User: How does this 71-residue minibinder sit on its target, the U6 snRNA-associated Sm-like protein LSm1 from Chytridiomycetes?

Target: MDSFLPGAASLVDCVDKKLLVILRDGRKLIGYLRSYDQFANLVLQDTMERMYHNDTYGEEYRGMFVVRGENVVLLGELDEEREAMHLRSLREVPSAEINAIVKKEAEARKQMDLVTGKILHARGFCVDFAETDHY

Starting design: PEEIYVRRIFFMFPLPNGEIVVLSYNVDNEEELLAAIAKDLAEIYPDDPDEFEEAMERVEEALEELEEEEQ

Folding the sequences together gives this model.
């Protein structure tokens, strides 16, 4: 067992099941797994991209979607009954509304990081961010 | 857990030799889950602590995404 590591063949039990896919960039996809290959590239059918914020969610239909295995962080076999009950407890909104909130929050965090860097520099610490301050 | 609506989860870890390791777990207890994953990742990356830590970070971020924003 310890000397043998399972590969993409472990996904055979997931064919034709509804999956949650979490990508390296944080996107979440919901779709039915129709095929995979030895590199864990996935073909999903009826794919929705779903975004959550507090008690709301939004979805965008993607249809037949190919996911490269290197971009997959997590696959989850969805419990469709529990998923449906969970979504009923949430309020569906347009995905653009959620995207705007996420963008505003990301900008606020970026501004906080910049302020922290300036404070450290003013106190004689060298701050080496991989960003260009003045070009 | 009441916020988690998946039965099983799978993590994909590409190896330097081009192979893909696929680990699967039942979602029963998050603390036991992380310990099991860490044990398996230590076996996958026995000589590369930087890869181990990066893989664990990705696992933790993915589990947070699965549970949504907690507050």
């Amino acid at each position: 067992m310890d000397s043998f590591l399972p590969g993409a063949a472990s996904l055979v039990d997931c064919v034709d099941k509804k999956l949650l896919v979490i990508l390296r960039d944080g996107r979440k996809l919901i779709g039915y797994l129709r095929s995979y290959d030895q590199f864990a590239n996935l073909v999903l059918q009826d794919t929705m991209e779903r975004m959550y914020h507090n008690d709301t969610y939004g979805e965008e239909y993607r249809g037949m979607f190919v996911v490269r295995g290197e971009n997959v962080v997590l696959l989850g076999e969805l419990d469709e009954e529990r998923e449906a009950m969970h979504l009923r407890s949430l309020r569906e909104v347009p995905s653009a509304e959620i995207n705007a909130i996420v963008k505003k929050e990301a900008e606020a965090r970026k501004q906080m990081d910049l302020v922290t860097g300036k404070i450290l520099h003013a106190r004689g610490f060298c701050v080496d961010f991989a960003e260009t301050d003045h070009y | 857990p009441e916020e988690i609506y998946v039965r099983r989860i799978f993590f994909m870890f590409p190896l330097p030799n081009g192979e893909i390791v696929v680990l699967s777990y039942n979602v029963d207890n998050e603390e036991e889950l992380l310990a099991a994953i860490a044990k398996d990742l230590a076996e996958i990356y026995p000589d590369d602590p930087d890869e181990f830590e990066e893989a664990m970070e990705r696992v933790e971020e993915a589990l947070e995404e699965l549970e949504e924003e907690e507050q």

Advisor: All structures and binding outcomes here are computed, not measured. The binder's first strand pairs with a target strand through backbone hydrogen bonds to Leu75 and Glu77. Just before it, binder Tyr5 lies against the target's Leu78, Arg82, Glu83 and His86. The binder's second strand and first helix meet the target's N-terminal region, while its second helix rests on target Ile22 and Leu74. This design is the reference until another outperforms it, and each substitution is made on the current reference.

User: In the binder's first strand, Phe10 touches target Leu11, Cys14 and Leu75. What does Phe10 to Leu do?

Advisor: Predicted affinity is essentially unchanged. Leucine keeps Cys14 and Leu75, including the backbone bond, though binder positions 10 and 12 both lose target Leu11. A smaller hydrophobic residue seems sufficient.

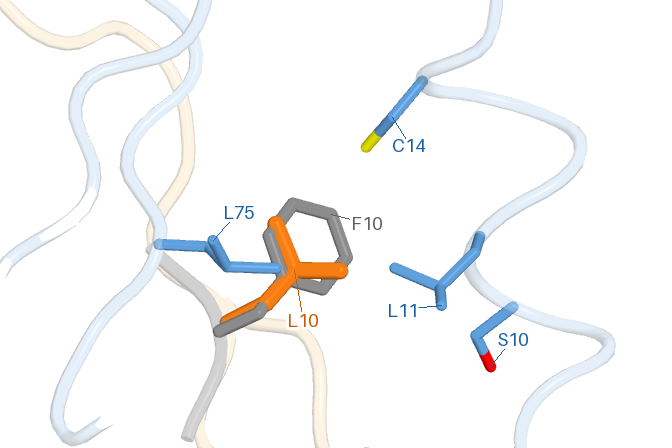
Phe10 to Leu, with the old side chain gray, the new one orange, and target Ser10, Leu11, Cys14 and Leu75 blue. Here and below, any dashes link polar atoms that lie close in one sampled model; the text counts only contacts that most of the models share.

User: Ile44, in the binder's first helix, rests on target Leu5. What about Ile44 to Arg?

Advisor: This design underperforms in silico. Arginine meets target Phe4 instead, binder Val21 also loses Leu5, and binder Arg7 loses its salt bridge to target Asp79. A charged residue probably covers Leu5 poorly.

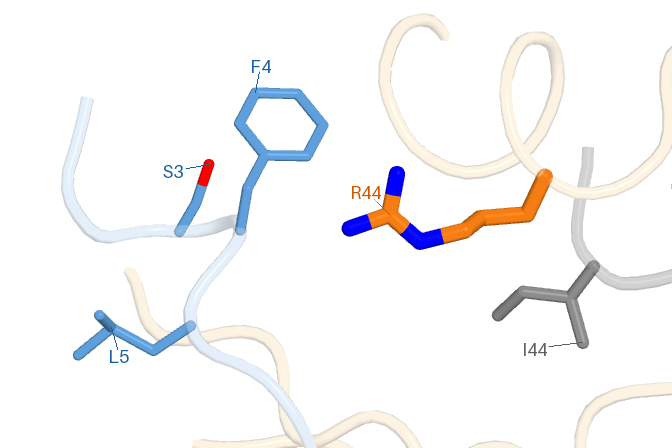
Ile44 to Arg beside target Ser3, Phe4 and Leu5.

User: And Phe11 to Glu, where the binder's first strand lies against target Leu74?

Advisor: The predicted effect is negative. Glutamate finds no lasting contact, the binder shifts, and its Val22 loses a backbone bond to target Pro6. Placing a charge beside nonpolar Leu74 is the likely cost.

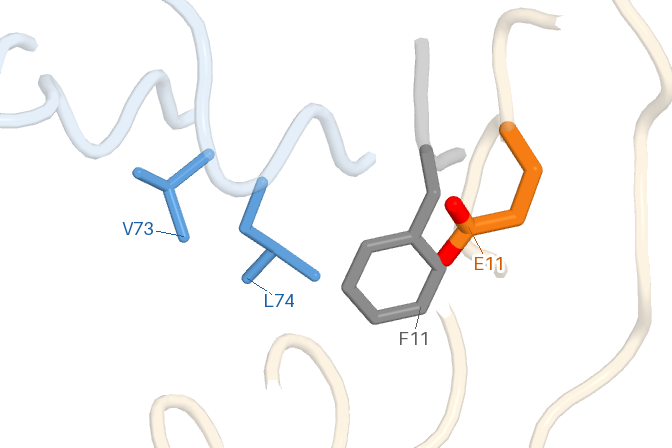
Phe11 to Glu beside target Val73 and Leu74.

User: How does Phe11 to Ile fare at that same Leu74 contact?

Advisor: It performs about like the reference in silico. Isoleucine only grazes target Val73, but binder Met12 gains a backbone bond to that residue. Taken with the glutamate result, this suggests that nonpolar character matters more than the ring.

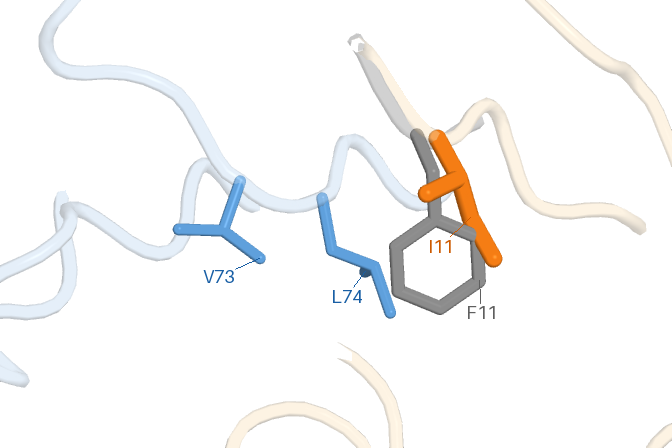
Phe11 to Ile beside target Val73 and Leu74.

User: Glu65, in the binder's second helix, touches target Ile22 and forms a salt bridge with Lys28. What follows from Glu65 to Arg?

Advisor: Predicted affinity decreases. Arginine still reaches Ile22, but the salt bridge disappears, as do some contacts with target Leu5 and Leu11. The positive Lys28 probably favors an acidic partner.

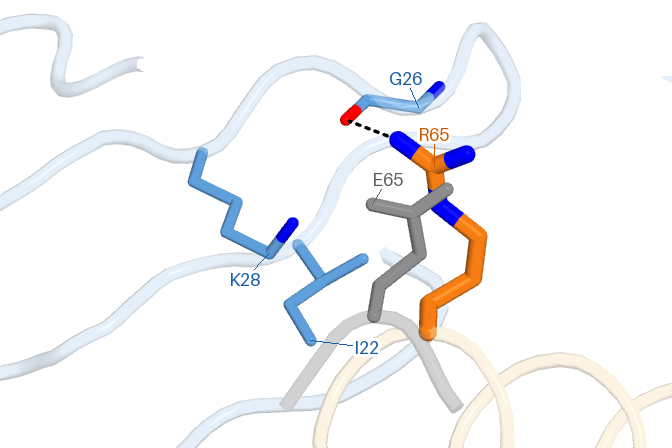
Glu65 to Arg near target Ile22, Gly26 and Lys28.

User: Met12, in the binder's first strand, sits among target Leu11, Ala40, Val72 and Leu75. What about Met12 to Leu?

Advisor: The predicted effect is neutral. Leucine loses Leu11, keeps the others and adds a backbone bond to target Val73, which may be an even trade.

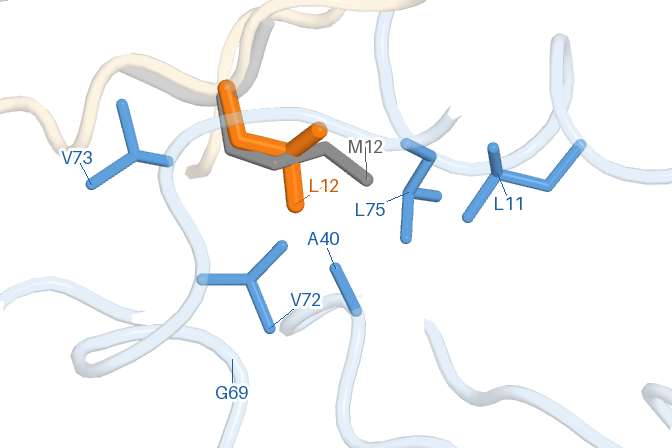
Met12 to Leu among target Leu11, Ala40, Val72, Val73 and Leu75.

User: Glu69, in the binder's second helix, has no stable contact with the target. What does Glu69 to His do?

Advisor: Predicted affinity stays about level. Histidine finds no partner either, so removing the charge appears to do little by itself.

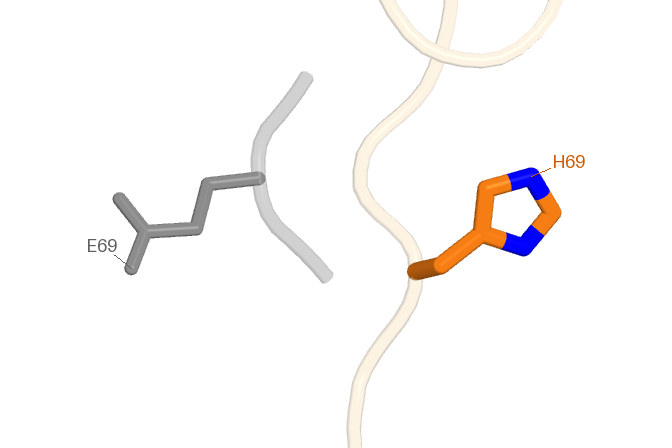
Glu69 to His, with the old binder laid onto the new pose and no target residue near enough to draw.

User: Val21, in the binder's second strand, touches target Leu5. How about Val21 to Tyr?

Advisor: It underperforms the reference in silico. Tyrosine gives up Leu5 and merely brushes target Gly7, while binder Val22 loses its backbone bond to target Pro6. The ring may be too bulky to fit against this loop.

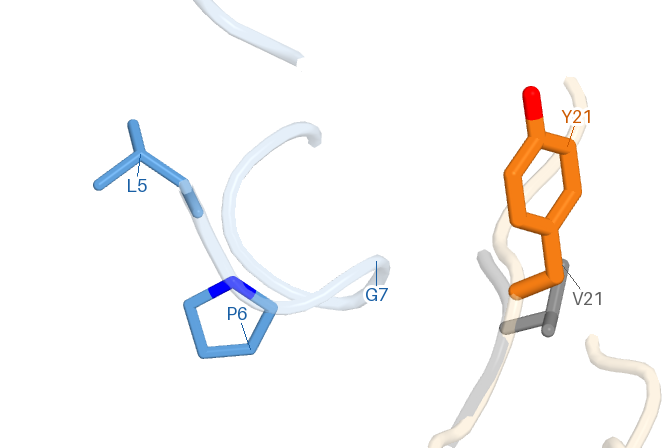
Val21 to Tyr beside target Leu5, Pro6 and Gly7.

User: Returning to the binder's unengaged Glu69, what happens with Glu69 to Ala?

Advisor: Predicted affinity increases greatly, and this design becomes the reference. Alanine settles against target Lys28 and Tyr52, and its backbone hydrogen-bonds to His86. Binder Met12 loses target Leu11 but gains a backbone bond to Val73, and binder Arg58 now touches target Arg24. Since histidine brings no gain, alanine's small size and helix preference probably let the helix sit closer.

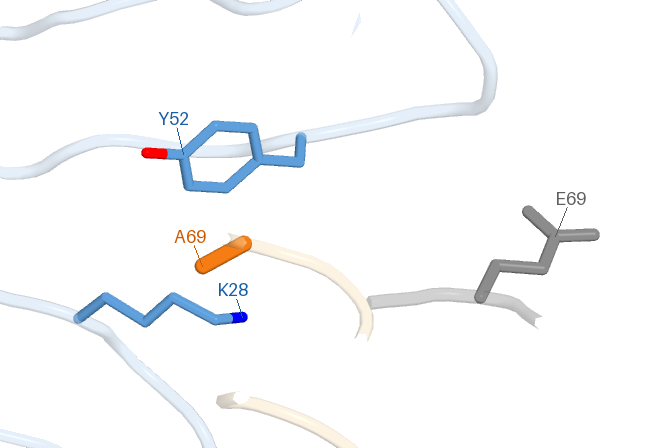
Glu69 to Ala near target Lys28 and Tyr52, with the old binder laid onto the new pose.

User: With Ala69 carried forward, neighboring Glu70 lightly contacts target His86. What about Glu70 to Leu?

Advisor: The predicted effect is strongly negative. Leucine makes a similarly faint contact, binder Arg58 loses target Arg24, and binder Met12 regains target Leu11. These small changes do not explain so large a drop.

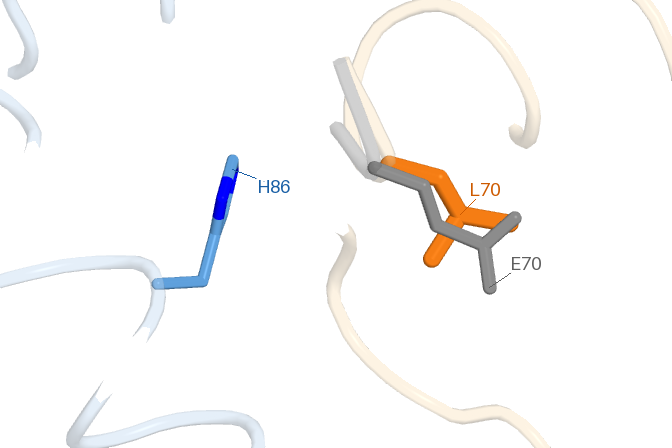
Glu70 to Leu beside target His86.

User: Binder Met12 now touches target Ala40, Val72 and Leu75, with a backbone bond to Val73. What does Met12 to Arg do?

Advisor: Predicted affinity holds about steady. Arginine loses Leu75 but keeps the rest and hydrogen-bonds to the backbone of target Phe39 and Gly69. Those bonds may offset contacts lost along the binder's second strand.

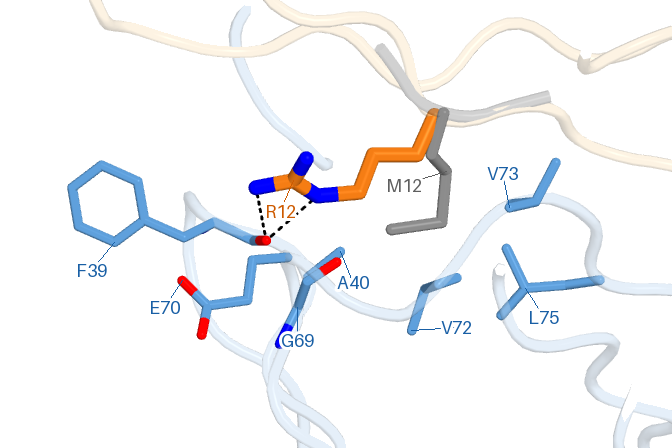
Met12 to Arg among target Phe39, Ala40, Gly69, Val72 and Val73.

User: And Met12 to Ile, starting from those same methionine contacts?

Advisor: This one underperforms in silico. Isoleucine keeps target Ala40, Val72 and the Val73 bond but loses Leu75, and binder Leu23 loses target Pro6. Unlike arginine, it adds no hydrogen bonds in return, and its branching near the backbone may fit poorly.

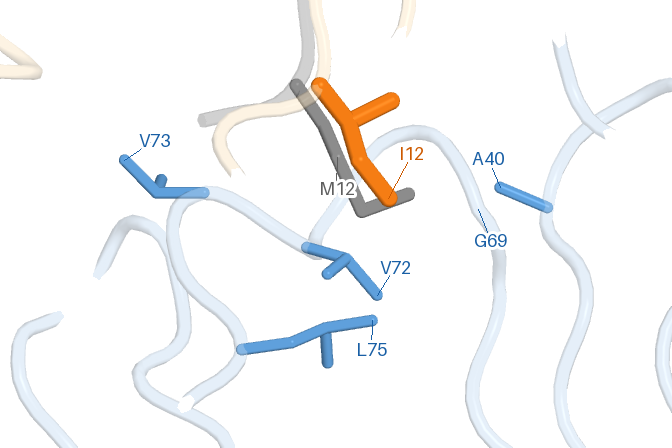
Met12 to Ile among target Ala40, Val72, Val73 and Leu75.

User: Glu64, in the binder's second helix, has no consistent target partner. How does Glu64 to Arg fare?

Advisor: The predicted effect is neutral. Arginine also stays clear of the target, which probably explains the tolerance. Elsewhere, binder Arg7 gains a salt bridge to target Glu77.

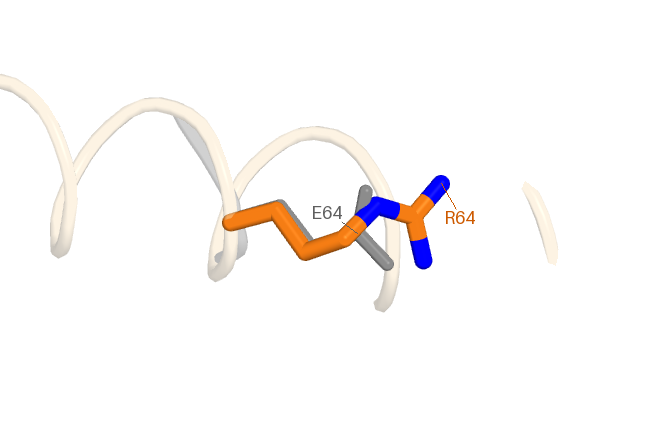
Glu64 to Arg, with no target residue near enough to draw.

User: What about Glu70 to Lys, at the binder's glancing contact with target His86?

Advisor: Predicted affinity decreases sharply. Lysine still skims His86, and binder Met12 regains target Leu11. Charge reversal could contribute, but the contacts offer no clear cause.

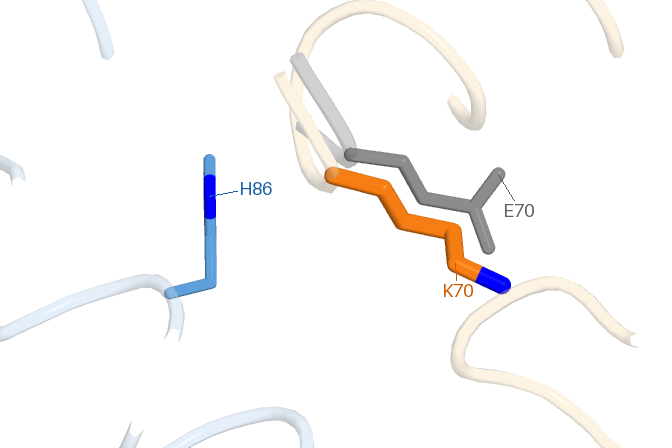
Glu70 to Lys beside target His86.

User: Ile9, in the binder's first strand, leans on target Leu74. What does Ile9 to Val do?

Advisor: It underperforms in silico by a wide margin. Valine still touches Leu74, and binder Met12 picks up target Leu11. Isoleucine's extra carbon may be needed for a snug fit, though the contacts alone do not account for the loss.

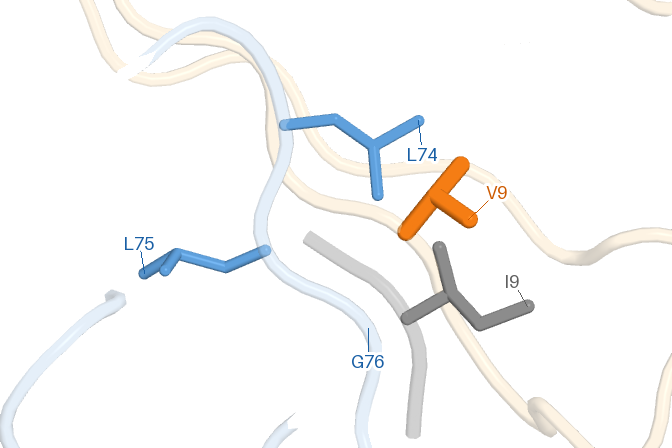
Ile9 to Val beside target Leu74, Leu75 and Gly76.

User: Back at binder Met12, against target Ala40, Val72 and Leu75, what about Met12 to Asn?

Advisor: It roughly matches the reference in silico. Asparagine loses Ala40 and Leu75, keeps Val72 and the Val73 backbone bond, and hydrogen-bonds to the backbone of target Gly69. As with arginine, polar bonding seems to compensate for lost hydrophobic contact.

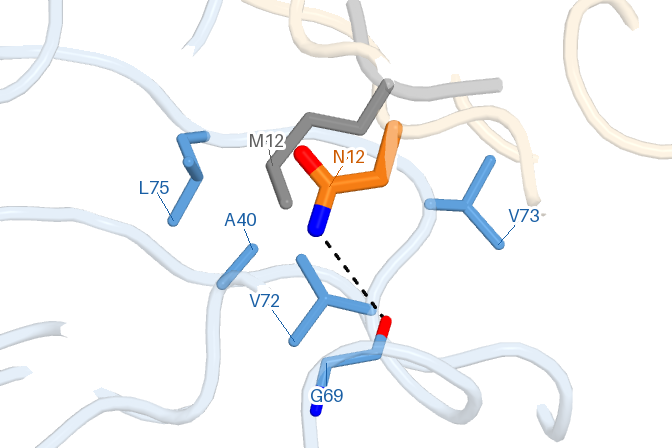
Met12 to Asn among target Ala40, Gly69, Val72, Val73 and Leu75.

User: Ile4, in the binder's opening loop, hydrogen-bonds through its backbone to target Arg82. What happens with Ile4 to Gly?

Advisor: The predicted effect is positive, making this the new reference. Glycine keeps the bond, which needs no side chain, and binder Arg7 gains a salt bridge to target Glu77. That bridge also appears with Glu64 to Arg without benefit, so added loop flexibility may be the better explanation.

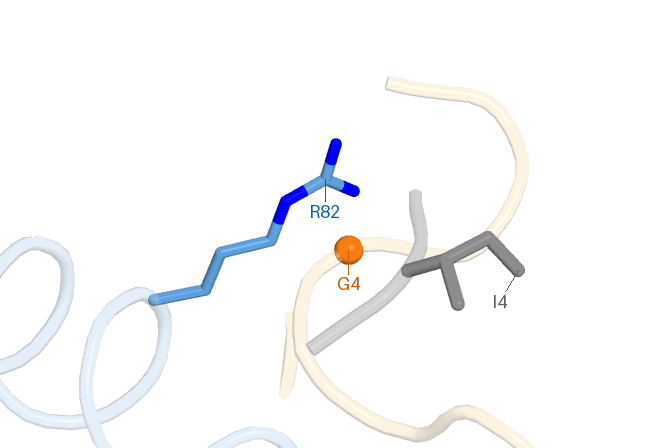
Ile4 to Gly beside target Arg82.

User: With Gly4 and Ala69 in place, what about Glu61 to Arg, at a position in the binder's second helix that lacks a lasting target contact?

Advisor: Predicted affinity decreases. Arginine gains no partner, and binder Arg58 loses its contact with target Arg24. More positive charge near those two arginines plausibly adds repulsion.

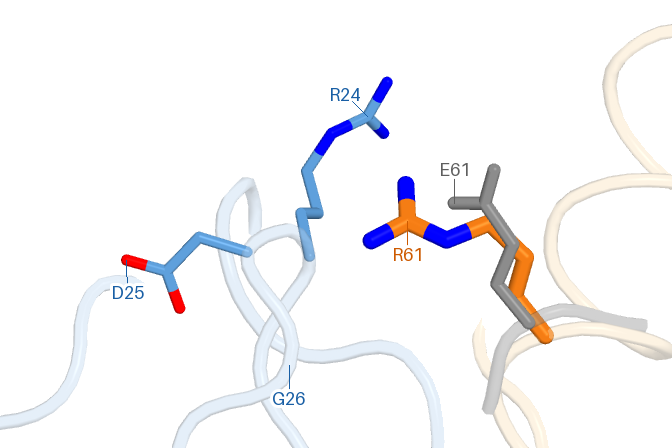
Glu61 to Arg near target Arg24, Asp25 and Gly26.

User: And Glu70 to Asp, where the binder just brushes target His86?

Advisor: The design underperforms markedly in silico. Aspartate still grazes His86, but binder Arg7 loses its bridge to target Glu77 and sits near the like-charged Arg82. Binder Arg58 and Ala62 lose target Arg24 and Val73, respectively. Negative charge is evidently not enough. Glutamate's length and charge may matter together, but the local contacts leave this unresolved.

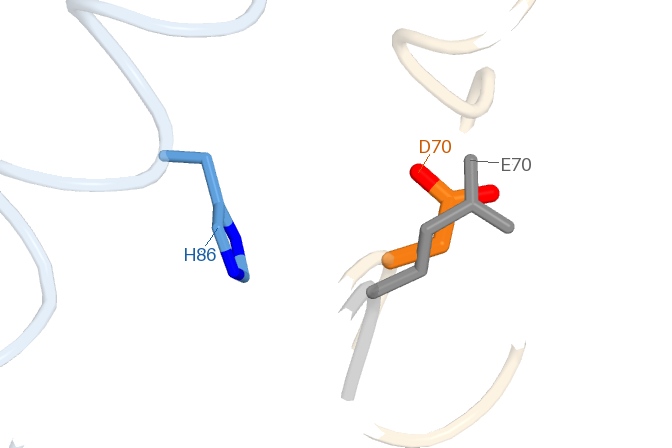
Glu70 to Asp beside target His86.

User: Which design comes out best overall?

Advisor: The one combining Glu69 to Ala and Ile4 to Gly. It far outperforms the starting design in silico, and its interface is predicted with confidence.

Its sequence is: PEEGYVRRIFFMFPLPNGEIVVLSYNVDNEEELLAAIAKDLAEIYPDDPDEFEEAMERVEEALEELEEAEQ

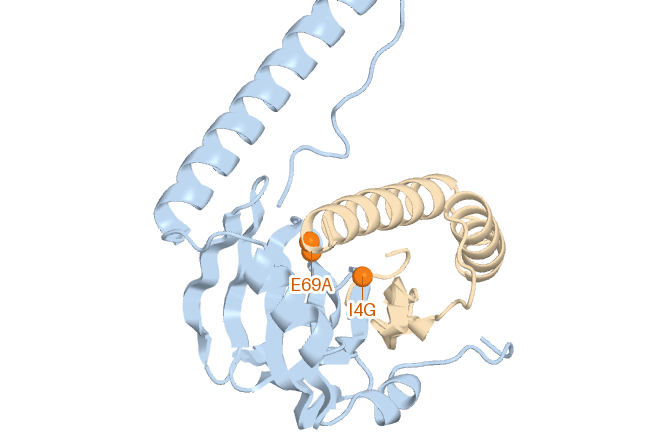
The final complex, with the target pale blue, the binder pale orange, and the changes from the start, Ile4 to Gly and Glu69 to Ala, as orange spheres.

User: What does this target want from a binder?

Advisor: The predictions favor a binder strand paired with target Val73, Leu75 and Glu77, carrying isoleucine at position 9 and hydrophobic residues at 10 and 11, which need not be aromatic. Binder position 12 accepts methionine or leucine reaching target Leu75, or arginine or asparagine bonding to the backbone of target Gly69. Ahead of the strand, glycine is favored at 4, beside the well-embedded but untested Tyr5.

On the flanks, the predictions favor the binder's aliphatic Val21 and Ile44 against target Leu5. In the second helix they favor Glu65 opposite target Lys28, a small Ala69 against target Lys28 and Tyr52, and glutamate at 70 despite its faint contact. They disfavor shortening binder Ile9, isoleucine at 12, a bulky ring at 21, charge at 11 or 44, and arginine at 61 or 65, near the target's positive Arg24 and Lys28.